Side-chain swaps in a minibinder against carbon monoxide dehydrogenase subunit G

The target was carbon monoxide dehydrogenase subunit G from Burkholderiales.

Target sequence: MNITGERQLAVDRQAAWESLFDPAILQQCIPGCVSVEREDETRYRAVVVMAIGPVKARFSGTFAIADAQAPGRCRLVFEGSGGAAGLAKGGADVVLDPADGGTRLAYDAQAQVAGKLAQVGARLIEGVARKLAGEFFDRFETAVTAGQT

Starting binder sequence: SHHFDAILPMISAELSKMLEEEAENGGDSPDAREAREILRRYERYLEEHGITTGEEAAEALIEVLARVLNQ

Folding the sequences together gives this model.
Amino acid sequence: MNITGERQLAVDRQAAWESLFDPAILQQCIPGCVSVEREDETRYRAVVVMAIGPVKARFSGTFAIADAQAPGRCRLVFEGSGGAAGLAKGGADVVLDPADGGTRLAYDAQAQVAGKLAQVGARLIEGVARKLAGEFFDRFETAVTAGQT
Amino acid sequence: SHHFDAILPMISAELSKMLEEEAENGGDSPDAREAREILRRYERYLEEHGITTGEEAAEALIEVLARVLNQ
């Protein structure tokens, strides 16, 4: 499944590009995130605290920003194994173009689900994925705009 | 020790948030009643299985939803 969207950023393309790789910005983009650390040129580790119903849980995970063609495109990559619930993995292609005195960000997020997770229903899971992607890039737009002088 | 990823927990956290919002804001609608019933079954499932870890809680929500939505 593909989840696409666009955002108009009130910063130039180089500033938007640098923000995509900035752990402080990435932390702001992930709900419940308490830390993001860059482990090497492409890999990051995030720690997230979230509620799943009545259970408050702390998770640590890794993701990568791959295929960087500065300052215009890259790919976010993440993968998870859900045990009995199934497999979820995905990525998002991100493109930045100069536009309207700032930068147009376009994303194309892809996700694959299997097992019990797929039994919940493709439309429901797609709706969740669309919300998560939208929230990430809404927060990104806010974070990069707040840093503008 | 064990590698732990955030994708399934993030999906489950968003699902639980959507259910809680529907239960709270949907009034007496059929969707709000269904959301409350799913959440009630989920909390009972957690209690009955002694689930206290985030990974298990995330898996449990998917299990309960699959049972209710596939009848």

All structures and binding effects described here were computed, and only experiments could confirm them.

The first variant carried L65T in the binder's third helix, where leucine only grazed the target's V120. Computed binding went up. Threonine settled against V120, while binder M18 gained contact with target G127 and V128, and binder L61 with target I52. The shorter side chain may have let the helices sit more closely against the target. L65T was carried forward.

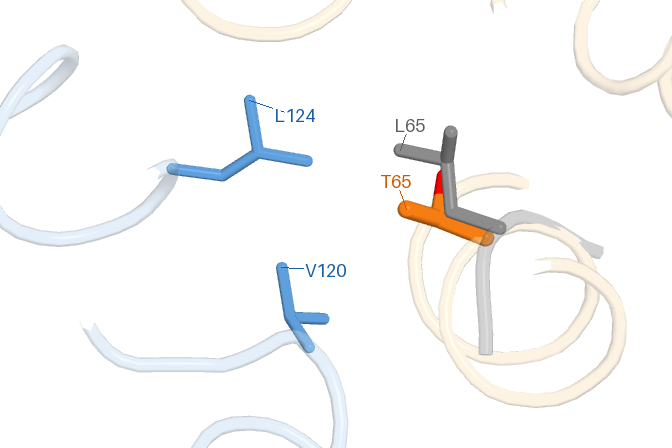
L65T beside target V120 and L124, with the old side chain in gray, the new one in orange and target residues in blue. The close-ups each come from a single predicted structure, whose polar contacts are dashed; a bond that most other predictions lack is treated as absent in the text.

F4H changed the binder's opening loop, where phenylalanine lightly brushed target E79 and G80. The swap was predicted to be tolerated, with no advantage over the best design so far. Histidine made only a glancing contact with target S60, suggesting that neither ring contributed much in this pose. F4 stayed.

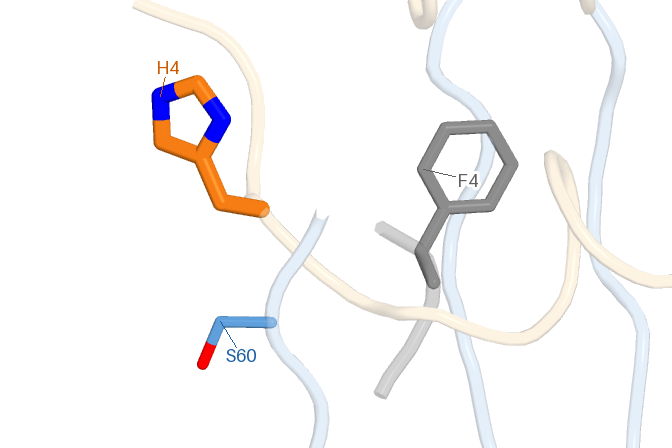
F4H near target S60, with the old binder laid onto the new pose.

L15V/I62Y altered two hydrophobic contacts: L15 in the first helix lay against target L124 and V128, and I62 in the third against target K116, L117 and V120. Predicted binding was far weaker, and the pair was dropped. No reliable pose emerged. Valine may have fallen short of its partners, or tyrosine's hydroxyl may have been hard to bury, but the two effects could not be separated.

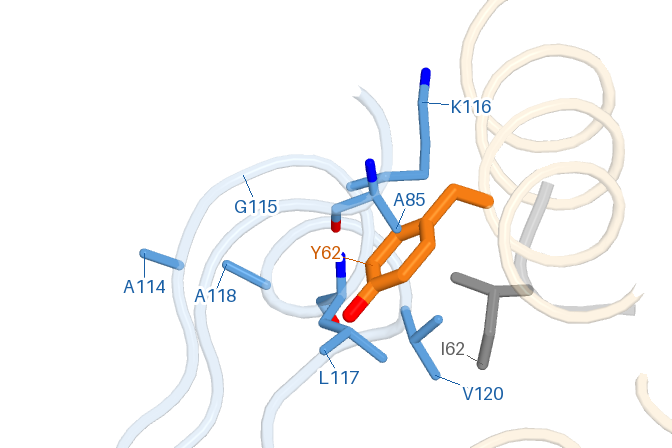
I62Y among target A85, K116, L117 and V120, with the variant laid onto the earlier design's pose.

In H3K/S16V, the loop histidine had touched target E79, while the first-helix serine had rested on target I52 and hydrogen-bonded to the backbone of G53. Computed binding hardly moved, and neither swap was kept. Lysine found no lasting partner, and valine retained I52 without the hydrogen bond. A new salt bridge between binder D31 and target R123 may have offset the losses.

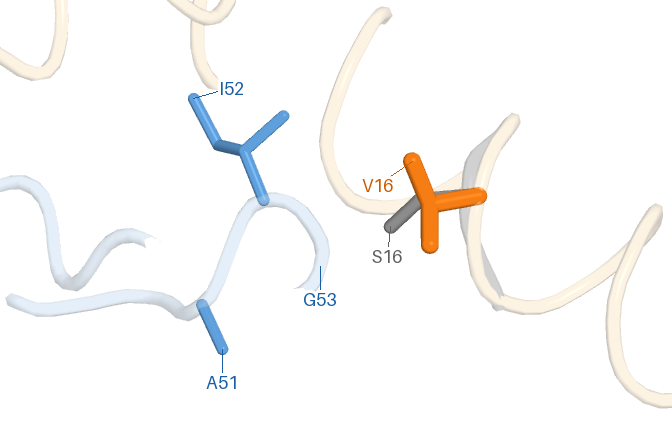
S16V beside target A51, I52 and G53.

D5Y/A13I enlarged a loop aspartate that skimmed target S60 and a first-helix alanine that sat on target M50. The result was a predicted loss, so both were set aside. Tyrosine reached target S81, and isoleucine spread across M50, I52 and F59, but binder S16 lost its hydrogen bond to target G53 and binder I62 left target V120. The added bulk perhaps shifted the binder, making local contacts at the expense of distant ones.

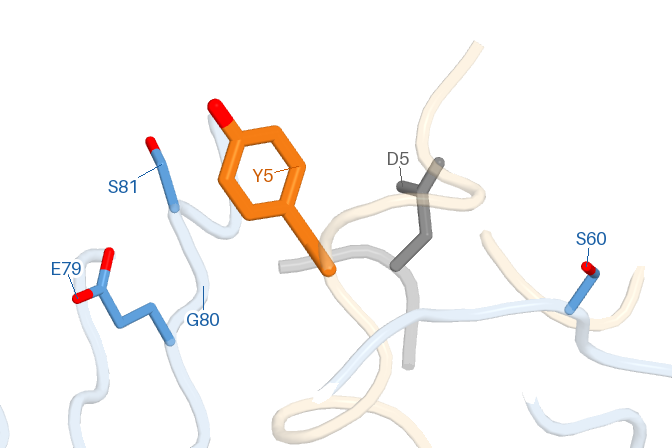
D5Y near target S60, E79, G80 and S81.

E43L/I62R replaced a second-helix glutamate lying on target P54 and the isoleucine facing target K116, L117 and V120. By the model, this variant was far less likely to bind, and it was discarded. It could not be placed on the target with confidence. Arginine would have brought a positive charge into a largely nonpolar site beside a lysine, a plausible cause, although E43L was not tested alone.

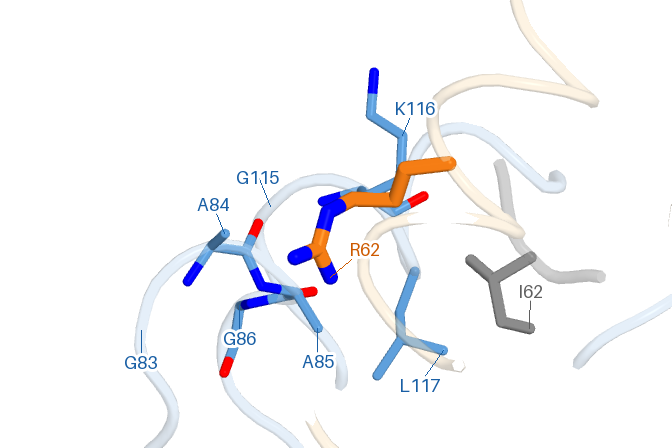
I62R near target A85, K116 and L117, with the variant laid onto the earlier design's pose.

I7L/D31T involved a first-helix isoleucine touching target F78 and E79 and a second-helix aspartate with no stable partner. Predicted binding stayed level, and the design was left as it was. Leucine held the same contacts and added target A88 and K89, while threonine remained unengaged. Either branched hydrophobic side chain apparently served at position 7, and the wider reach brought no evident benefit.

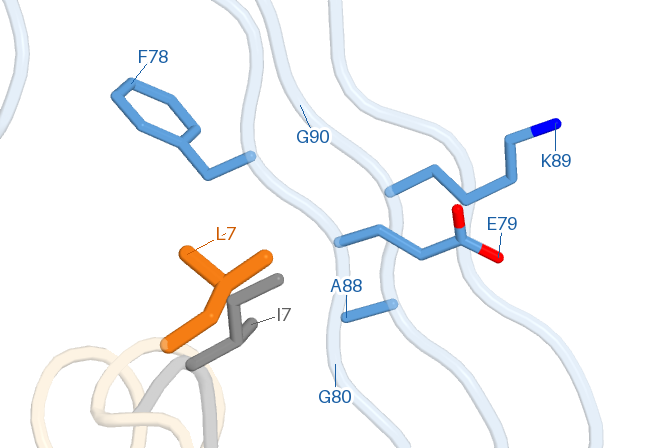
I7L beside target F78, E79, A88 and K89.

G54I/I62W added bulk to the third helix, where G54 had faint contact with target I52, V55 and A57, and I62 met target K116, L117 and V120. Computed binding fell sharply, and neither swap survived. With no dependable pose to inspect, crowding was only a likely explanation: glycine can permit a close approach that isoleucine blocks, and tryptophan's double ring may have exceeded the available space.

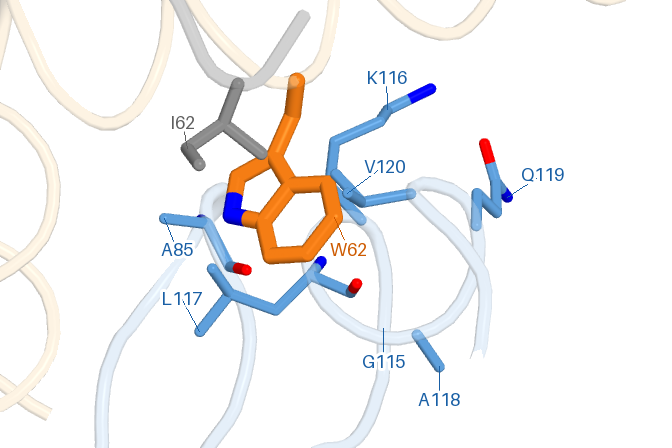
I62W among target A85, K116, L117 and V120, with the variant laid onto the earlier design's pose.

D31E/E43K lengthened the unpartnered second-helix aspartate and reversed the charge of the residue on target P54. The pair was predicted to be tolerated, without a gain, and was not adopted. Glutamate just reached target R123, and lysine made no persistent contact. The contact between binder E43 and P54 therefore seemed dispensable.

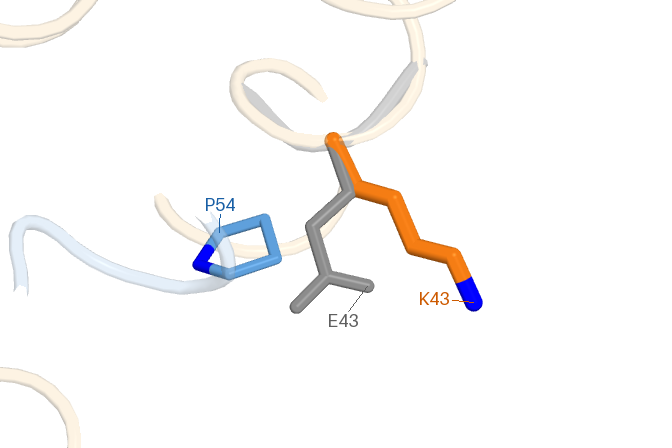
E43K near target P54.

L8I/S12A modified the first helix, where leucine leaned on target L117 and serine on target I52. Predicted binding was stronger. Isoleucine now lay against target G80, S81, G82 and L87, alanine kept I52, and binder A6 formed a backbone-to-backbone hydrogen bond with target S60. Isoleucine branches close to its backbone, which may suit the flat surface of a glycine-rich strand, while alanine removed a hydroxyl from beside a nonpolar side chain. Their separate shares were unknown, and both entered the best design so far.

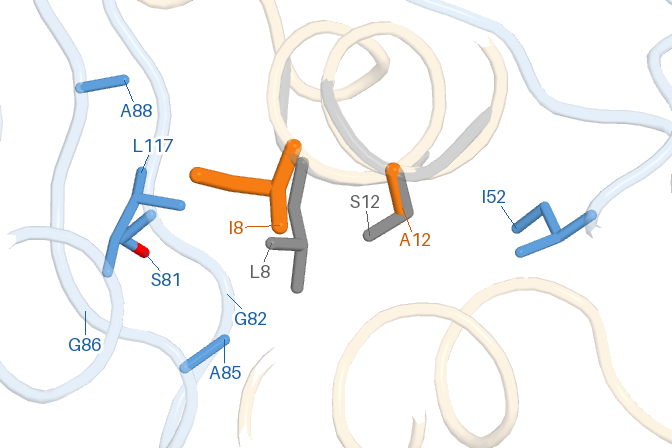
L8I and S12A with target I52, S81, G82, A85 and L117.

P9I/Y42F exchanged a first-helix proline resting on target F59 and a second-helix tyrosine that both touched target I52 and hydrogen-bonded to its backbone. Computed binding was essentially unchanged, so P9 and Y42 remained. Isoleucine contacted I52 as well as F59, and phenylalanine stayed on I52 without the hydrogen bond. Extra nonpolar contact may have balanced the loss of that bond.

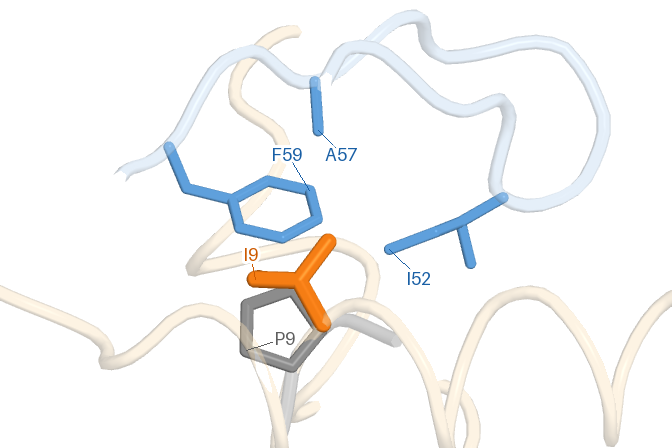
P9I beside target I52, A57 and F59.

E14D/I62F shortened a first-helix glutamate lying along target V128, K131 and L132, and replaced the isoleucine that by then touched target K116 and L117. The combination was predicted to be advantageous, and both swaps were carried forward. Aspartate retained only L132, whereas phenylalanine spanned target A85, K116, L117 and V120. Binder D5 also gained a hydrogen bond to the backbone of target T62. A plain aromatic ring plausibly filled the site without tyrosine's hydroxyl or tryptophan's width, though E14D may have contributed.

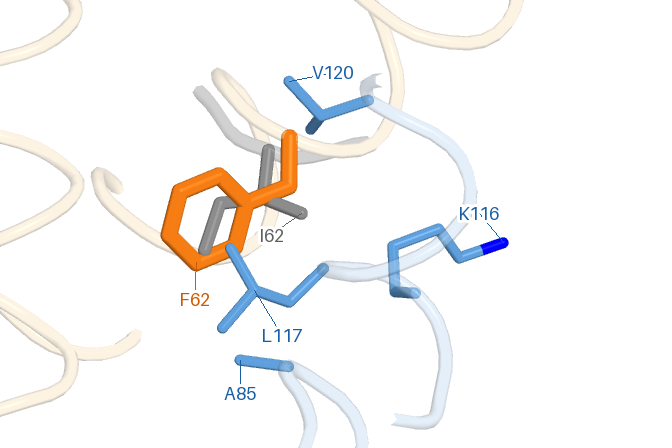
I62F among target A85, K116, L117 and V120.

I8L/F62L put leucine in place of both the isoleucine on target G80, S81, G82 and L87 and the phenylalanine on target A85, K116, L117 and V120. A large predicted loss followed, and the pair was rejected. Binder L8 turned from the strand to target L117, L62 missed A85, and binder D5 lost its hydrogen bonds to target T62 and S81. Together the swaps probably loosened the hold on the target's glycine-rich stretch, despite preserving hydrophobic character.

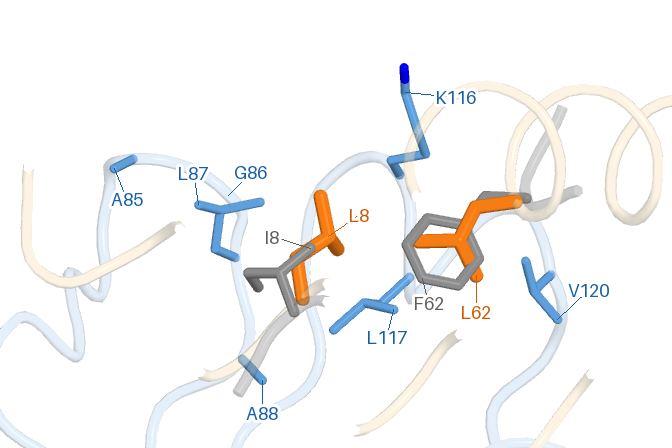
I8L and F62L with target A85, L87, K116, L117 and V120.

D31L/L46F lay in the second helix, where D31 now formed a salt bridge with target R123 and L46 touched target P54. Computed binding went down, and the earlier residues were retained. Leucine at position 31 merely brushed R123, while phenylalanine covered target G53 and P54. Binder I7 and I8 also lost target A88 and L87, respectively. Removing the charge may have mattered more than in the D31T variant, when there had been no bridge to break, but the larger ring could also have disturbed the fit.

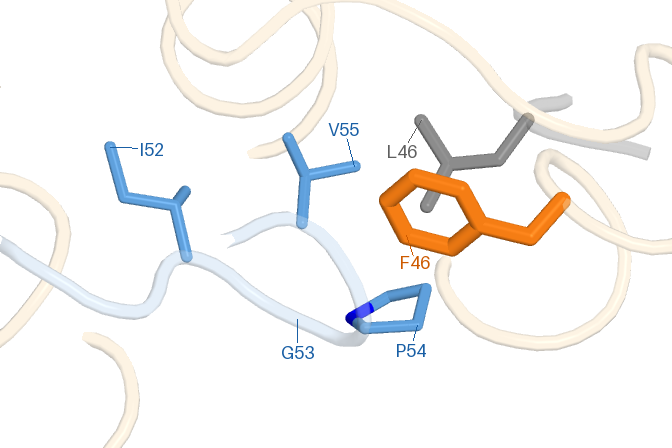
L46F beside target I52, G53, P54 and V55.

E55K/A66L changed third-helix residues that contacted target F59 and Q119, respectively. The pair was predicted to be severely damaging and went no further. Both new side chains kept the same partners, so local contacts did not explain the result. The binder's opening loop did rearrange, with H2 and H3 making new backbone hydrogen bonds while F4 left target F59 and G82.

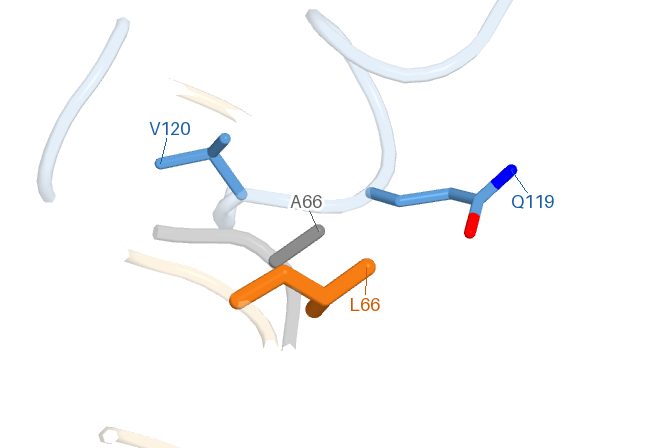
A66L near target Q119 and V120.

F4V/A13Y shrank the loop phenylalanine, by now seated on target F59 and G82, and enlarged the alanine on target M50. The model made this variant much less likely to bind, and it was not kept. Valine and tyrosine preserved those partners, but binder D5 lost its bond to target T62 and binder P9 lost target M50. Tyrosine may have crowded the first helix, or valine may have covered too little of the surface the ring had come to occupy.

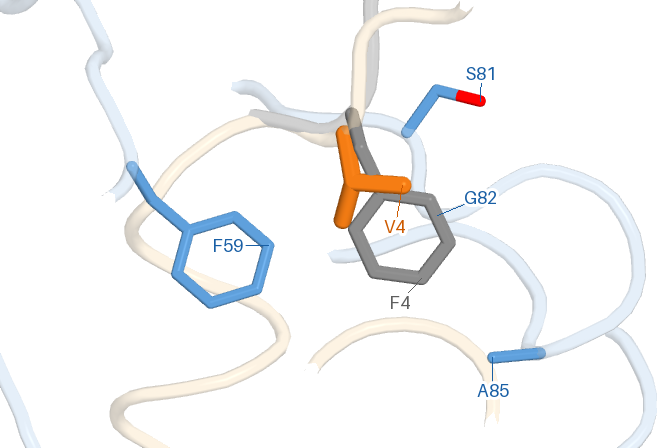
F4V beside target F59, S81, G82 and A85.

A6S/I11V made small changes in the first helix. A6 had nestled against target F59 and S60, with a backbone hydrogen bond to S60, and I11 had bridged target L117 and V128. Predicted binding was weaker, and both swaps were left out. Serine kept only F59, and valine only L117. An added hydroxyl may have upset the close backbone pairing, while valine was probably too short to span both partners.

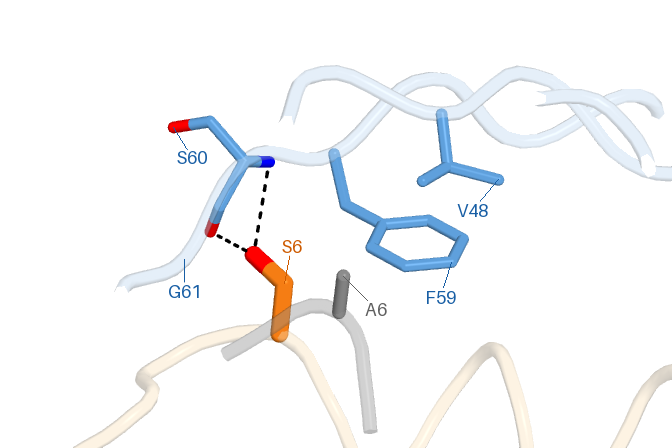
A6S near target V48, F59, S60 and G61.

A13V/F62L replaced the alanine on target M50 and the phenylalanine on target A85, K116, L117 and V120. Computed binding dropped steeply, and the best design so far stood. Valine extended to target I52 and F59, while leucine held only L117 and V120. Both variants containing F62L had thus lost A85 and fared much worse, suggesting that leucine underfilled the site. Every enlargement of A13 had also accompanied a predicted loss, however, so neither swap could take sole blame.

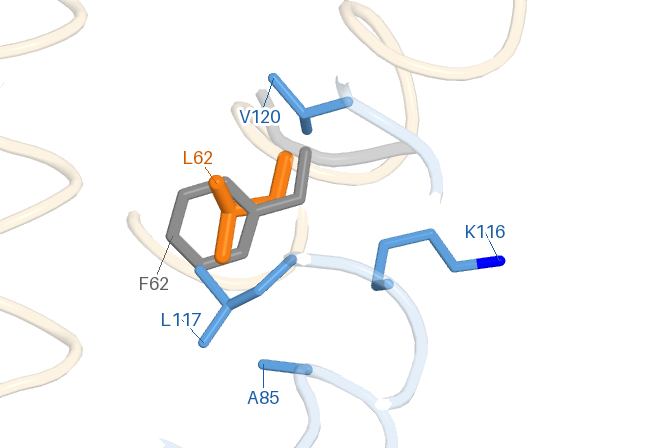
F62L among target A85, K116, L117 and V120.

The best design overall carried L8I/S12A/E14D/I62F/L65T. It had a confidently modelled interface and was predicted to be far more likely to bind than the starting design.

Final binder sequence: SHHFDAIIPMIAADLSKMLEEEAENGGDSPDAREAREILRRYERYLEEHGITTGEEAAEALFEVTARVLNQ

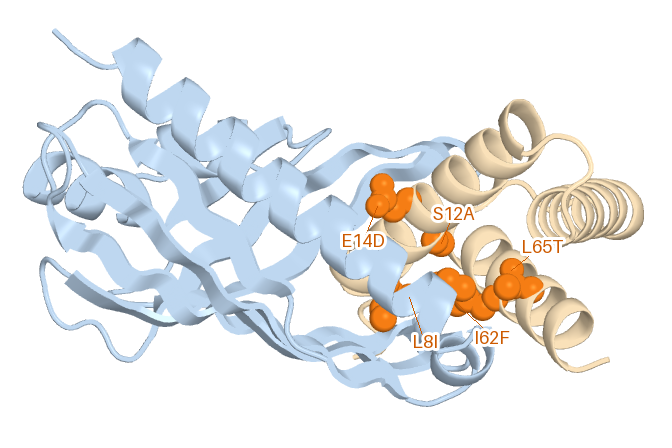
The whole final complex, with the target in pale blue, the binder in pale orange and the side chains that differ from the start as orange spheres.

Against this target, the predictions favored a closely fitted, mostly nonpolar first helix. Its preferred pattern had isoleucine at binder position 8 on the target's strand from G80 to G82, isoleucine or leucine at 7 against target F78, and I11 and L15 reaching the target's helical patch of L117, V120, L124 and V128. Alanine suited binder positions 6, 12 and 13, close to target S60, I52 and M50. In the third helix, the predictions favored phenylalanine at 62, spanning target A85, K116, L117 and V120, and threonine at 65 beside V120. Around this core, binder D5 and A6 hydrogen-bonded to the target's backbone, and acidic binder residues paired with target K116, R123 and K131.

The predictions disfavored tyrosine, tryptophan, arginine or leucine at binder position 62, larger side chains at 13, and shorter ones at 11 or 15. Several predicted losses also came with an unseated opening loop, even when the swaps lay far from it. Most of these preferences came from paired swaps and remained inferences, but together they favored side chains that fitted their own site while leaving the backbone contacts in place.